The surface we are looking at is helical, with methionines and tyrosines lying among charged and polar side chains. It belongs to a nucleotidyltransferase domain-containing protein from Bacillales, and the binder that covers it is a nanobody.

Here is the target: MFVLAEETKTSLIATIVQTVDPAFIILFGSFAKERNRPESDLDLAYFSEKALSSYERFELAGELAIITGREVDLVDLKKADTIFTMQIFSQGEPIYVKNQEVWTQQKMRAYSMYATLNEQRKPVLDAIKKRGSVFGHE

And here is the starting nanobody: QLQLVESGGGLVQAGGSMRLSCAASGSIIDDIMGWHRQAPGKQRELVAAIGGGSTLYDDSVKGRFTISRDNTKNTVYLQMNSLKVEDTAVYYCARVDDDPGLDVYWGQGTQVTVSS

Computed backbone of the complex, before any changes:
Amino acid sequence: MFVLAEETKTSLIATIVQTVDPAFIILFGSFAKERNRPESDLDLAYFSEKALSSYERFELAGELAIITGREVDLVDLKKADTIFTMQIFSQGEPIYVKNQEVWTQQKMRAYSMYATLNEQRKPVLDAIKKRGSVFGHE
Amino acid sequence: QLQLVESGGGLVQAGGSMRLSCAASGSIIDDIMGWHRQAPGKQRELVAAIGGGSTLYDDSVKGRFTISRDNTKNTVYLQMNSLKVEDTAVYYCARVDDDPGLDVYWGQGTQVTVSS
């Protein structure tokens, strides 16, 4: 298990802030679960009103990789799907929060959309529970 | 084992008002609480949510509906004003845990019928 140095974390936050001025940044994946290895990717998500192209986001991830010494996966929360967004909020660690109201509203939106999606797919989920596993019966 | 019980539904004329209540069997102070509704033949949809000192509303109810809570009574409210026929639905209270597992808890629902 490897931990980012505080100066490294501060620098990566400052770089993201300078580029997209986000309302918040979430660390997720193996680093947030404390199951990372020396070669583990750094998974980061942000929420910002400033849109980046895919190329611009790739360039920012490259800058972050230089700062951190490892590959960085950078997620724009405005483009993430409902299940992925919910997983990031529930399993991730917020490392920067500029706007607490936006943070709270986006978290509420993520969980509320998950609740409706979970209800819509309840028949499939109930069938999986009765069988124990989708793959265990083939 | 958290239980949610909705009340306050019934029949009301268009333009009228109604207040729904959702009583929880345990503390709701750290939870995201919400009201959802399901009209006949439609999917359940979010109406309003409250948590962390903030609220969220569907655009169709903004300015007409108000979500609130009383943490000492473990109760969430939905004040519905200027009701329209299209607000007719079963209204469900929901709780989403901010825990690993992310269980969603639902009440049994309360019918709201808005007549013209």

Residues are numbered sequentially along each chain, without an antibody numbering scheme. Every structure and outcome here is a computed prediction, untested at the bench. Each variant is made from the best design so far, which we call the baseline, and compared with it.

## L56Q

We begin in CDR2, where L56 rests against the target's M108 and R109, and change it to glutamine. The calculation strongly disfavors this variant. It yields no reliable bound structure, so we can only infer that a polar amide is a poor substitute for leucine beside the methionine.

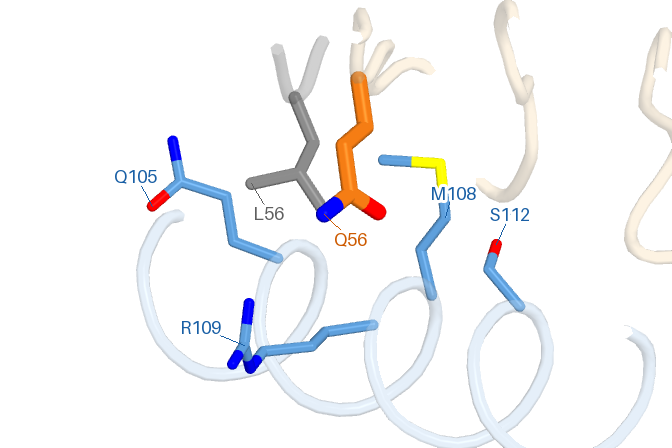
L56Q beside target Q105, M108, R109 and S112, with the old side chain in gray, the new one in orange and target residues in blue. These views use one predicted model apiece and draw its polar contacts as dashes; the text follows the consensus of the predictions, so the two can differ.

## L102G/V104L

In CDR3, L102 touches target M86, S90 and Y111, while V104 touches target Y114 and A115. With glycine and leucine in their places, the design ranks worse. The binder cannot be placed with confidence. Glycine removes a hydrophobic side chain and may loosen the loop, but either edit could be responsible.

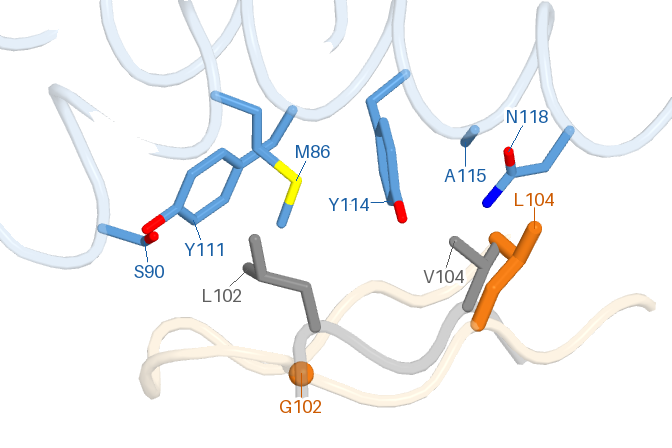
L102G/V104L among target M86, S90, Y111, Y114 and A115.

## V104I

Now the binder's V104, lying on target Y114 and A115, becomes isoleucine. Predicted binding is improved, and the edit enters the baseline. Isoleucine keeps both contacts and reaches target N118, while framework H36 picks up target T116. The extra carbon probably fills spare room while preserving valine's branched shape.

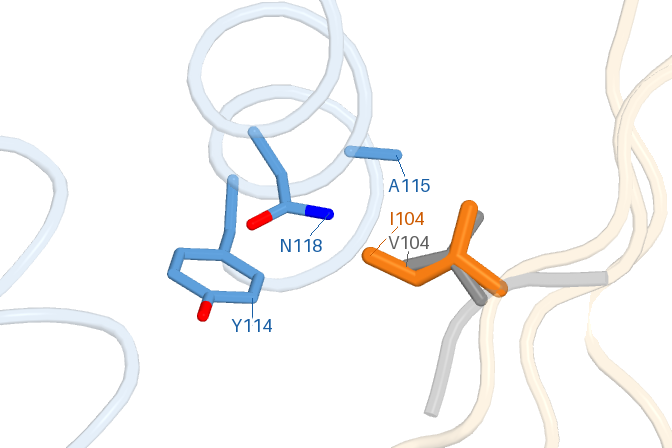
V104I with target Y114, A115 and N118.

## G51Q/D98E

G51 in CDR2 only grazes target T104 and M108. D98 in CDR3 forms a salt bridge with target K107, and both touches and hydrogen-bonds to target Y111. The predicted effect of replacing them with glutamine and glutamate is positive, so both edits carry forward.

Q51 hydrogen-bonds to K107 and lies against M108, which the binder's A49 now touches too. E98 loses the hydrogen bond to Y111, but keeps the salt bridge and presses against both partners. Engaging the lysine from two loops may explain the gain, though we cannot divide the credit.

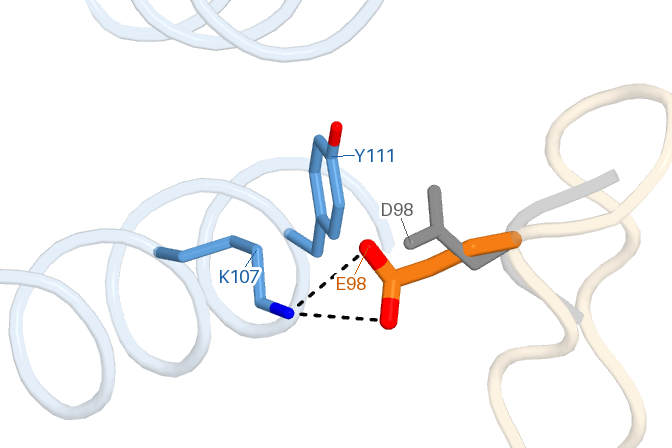
D98E with target K107 and Y111.

## E98F/L102F

Phenylalanine replaces both E98, which meets target K107 and Y111, and L102, now against target M86, Y111 and Y114. The variant is far inferior by the score. F102 adds contacts with target S90 and F135, but F98 retains only Y111, and the binder's Q51 loses its hydrogen bond. Leaving K107 without these polar partners plausibly costs more than the added packing returns.

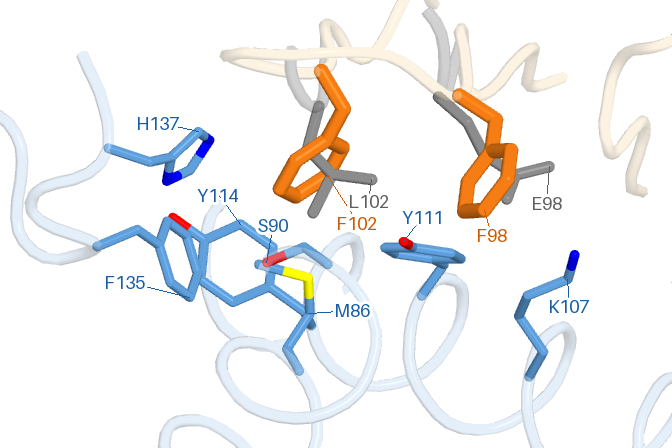
E98F/L102F among target M86, S90, K107, Y111, Y114 and F135.

## Q51E/L56Q

Back in CDR2, Q51 engages target K107 and M108, and L56 covers target M108 and R109. Changed to glutamate and glutamine, they give a design that ranks far worse. There is no trustworthy complex to inspect. L56Q was very costly alone and may suffice to explain this, so we learn little about glutamate at 51.

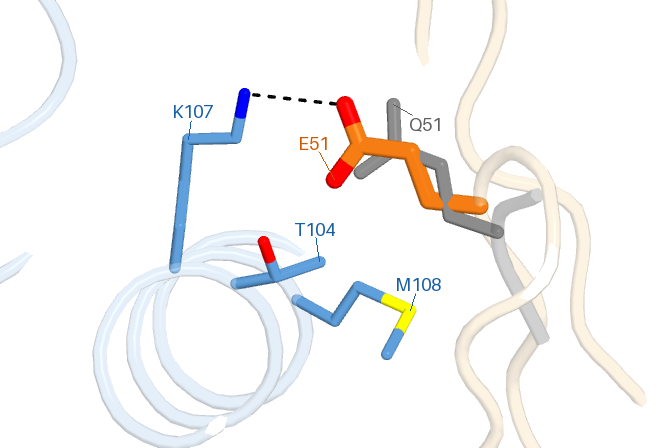
Q51E near target T104, K107 and M108.

## A49M

The binder's A49, in contact with target M108, grows into methionine. Predicted binding is essentially unchanged, and we keep alanine. M49 touches target M108 and S112, but binder Q51 loses its contact with M108, and binder H36 trades packing against S112 for a hydrogen bond. The gains and losses seem to cancel.

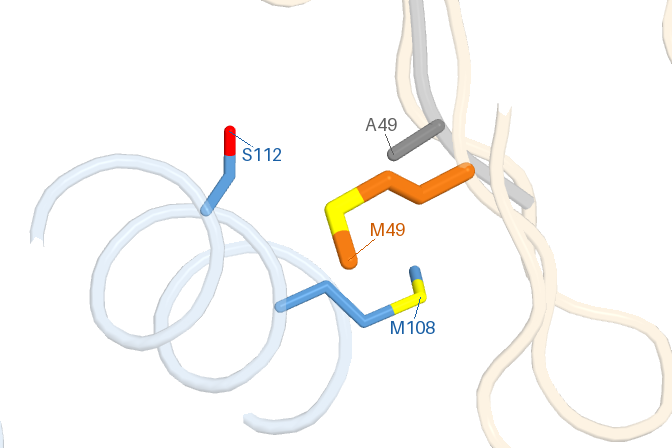
A49M with target M108 and S112.

## S54V/V96I

S54 in CDR2 hydrogen-bonds to target E101 and touches target T104, while V96 in CDR3 sits on target Y111. Valine and isoleucine at these positions are favored by the calculation, and both join the baseline.

V54 gives up the hydrogen bond but spreads over target T104, Q105 and M108, and I96 stays on Y111. More nonpolar contact probably outweighs a bond that water can replace, although neither edit is tested alone.

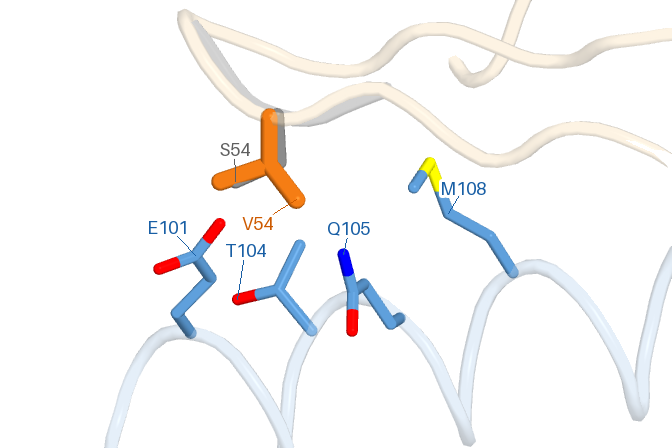
S54V beside target E101, T104, Q105 and M108.

## Q51T/L102H

Threonine replaces Q51, the partner of target K107 and M108, and histidine replaces L102, which lies against target M86, Y111 and Y114. Predicted binding is sharply reduced. T51 keeps only M108, and H102 leaves both tyrosines, touching target M86 and S90. The binder's E98 and I104 also lose packing against K107 and Y114, respectively. Threonine may be too short to reach the lysine, and histidine too polar for the aromatic patch.

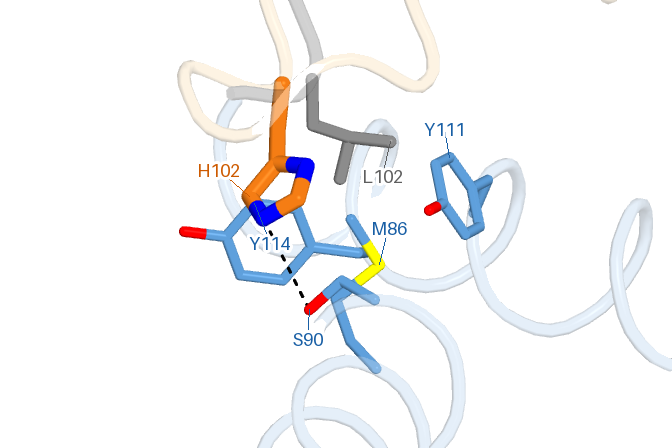
L102H among target M86, S90, Y111 and Y114.

## I32L

In CDR1, I32 leans on target M108 and Y111, and we exchange it for its isomer, leucine. The predicted effect is negative. L32 has the same partners, yet target K107 loses its hydrogen bond to binder Q51 and its packing with binder E98. The branching of isoleucine may help hold that neighboring arrangement together.

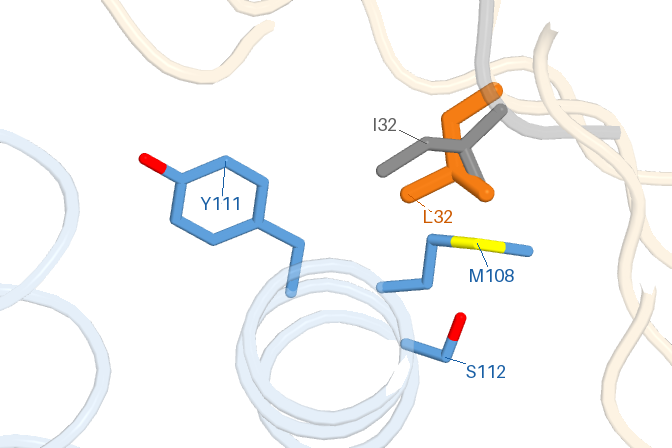
I32L with target M108, Y111 and S112.

## L56S

The binder's L56, on target M108 and R109, now becomes serine. This ranks far below the baseline. S56 loses both contacts and merely brushes target E101 and Q105. Together with the glutamine result, this suggests that the site needs a substantial nonpolar side chain.

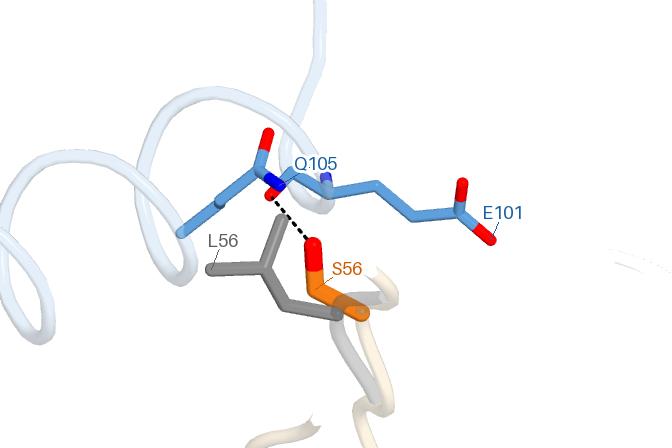
L56S near target E101 and Q105, with the old binder laid onto the new pose.

## I32Y/V54T

Tyrosine replaces I32, on target M108 and Y111, and threonine replaces V54, on target T104, Q105 and M108. The pair is heavily disfavored by the calculation. T54 keeps valine's partners, while Y32 exchanges Y111 for target S112. Binder I104 picks up target N118, but target K107 again loses the Q51 hydrogen bond and the E98 packing. The bulky ring is a likely culprit, though added polarity at 54 may contribute.

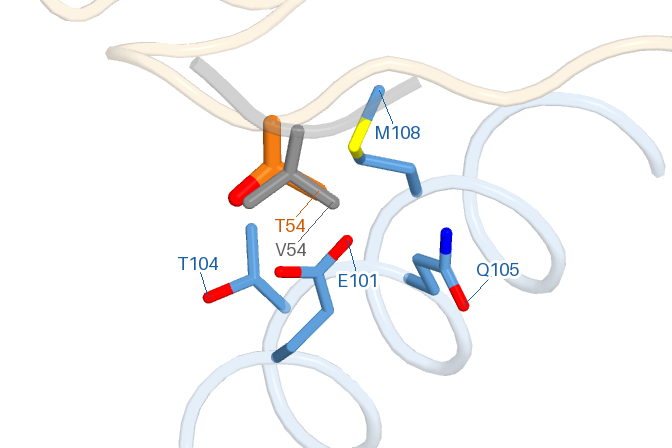
V54T beside target E101, T104, Q105 and M108.

## I32Y/E98R

I32, on target M108 and Y111, again becomes tyrosine, while E98, salt-bridged to target K107, becomes arginine. The predicted effect is strongly negative. Y32 touches target M108, Y111 and S112, but R98 only skims Y111, and both the salt bridge and binder Q51's hydrogen bond disappear. A positive charge near the lysine probably compounds any crowding from the ring.

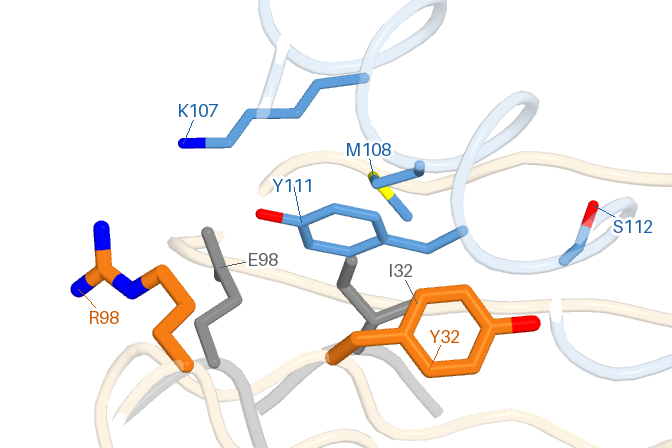
I32Y/E98R among target K107, M108, Y111 and S112.

## I32A/E98H

The same two binder residues, which between them cover target K107, M108 and Y111, become alanine and histidine. By the score, this variant is inferior. A32 reaches only M108, H98 hardly meets Y111, and K107 loses its bonds to binder positions 51 and 98. New contacts elsewhere, including binder P100 against target S90, may soften the loss.

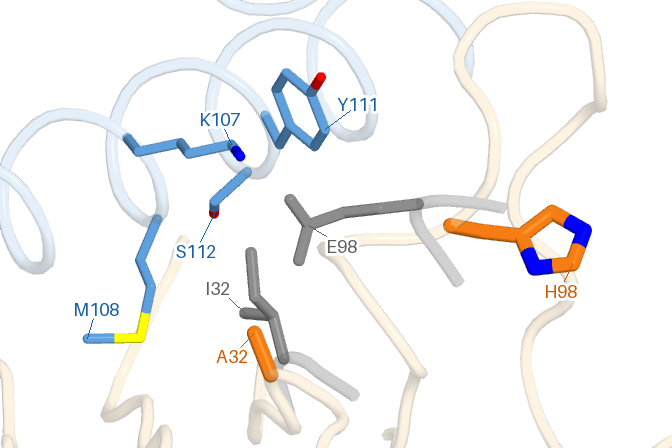
I32A/E98H among target K107, M108, Y111 and S112.

## L56D/I96Y

Aspartate takes over from L56, on target M108 and R109, and tyrosine from I96, on target Y111. Predicted binding is greatly reduced. The nanobody shifts, with D56 meeting target T104 and M108 and forming a salt bridge to target K107. Y96 spreads across target M86, Y111, Y114 and A115, while binder L102 loses both target tyrosines. The ring may displace that leucine, and the charge at 56 may pull CDR2 out of place.

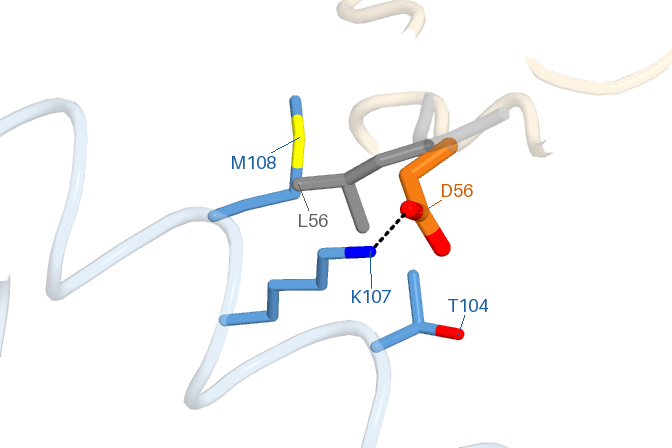
L56D near target T104, K107 and M108, with the old binder laid onto the new pose.

## What this target asks of a binder

The best design overall carries G51Q/S54V/V96I/D98E/V104I. It ranks far better than the start, and its interface is predicted with confidence.

Its sequence is: QLQLVESGGGLVQAGGSMRLSCAASGSIIDDIMGWHRQAPGKQRELVAAIQGGVTLYDDSVKGRFTISRDNTKNTVYLQMNSLKVEDTAVYYCARIDEDPGLDIYWGQGTQVTVSS

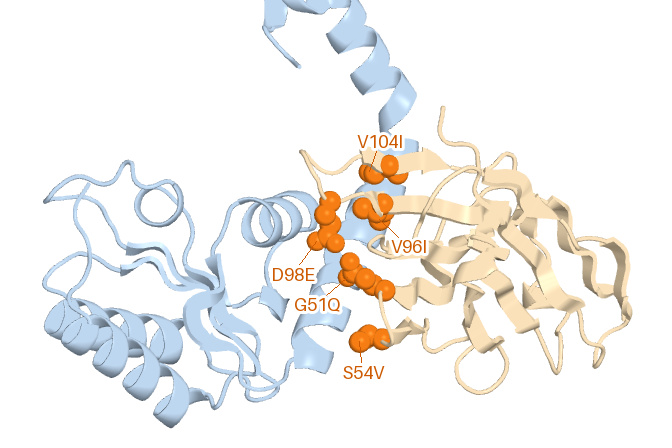
The whole final complex, with the target in pale blue, the binder in pale orange and side chains that differ from the start as orange spheres.

The predictions favor medium-sized aliphatic side chains over two patches. Around target M108, that means leucine at binder position 56 and isoleucine at 32. Across target Y111, Y114 and A115, it means leucine at 102 and isoleucine at 104. Valine at 54 and isoleucine at 96, favored as a pair, add to one patch each.

For target K107, the predictions favor long polar partners: glutamine at binder position 51 and glutamate at 98. Framework residues H36, Q43, L46 and W106 cover the target from S112 to Q120, though no variant tests them.

The calculations argue against polar residues at 56 and against reshaping I32. With less certainty, because the edits come in pairs, they also argue against removing the acid at 98, replacing L102 or putting a large ring at 96. Extra contacts appear to be of little use when they come at the expense of the hydrophobic packing or the lysine's partners.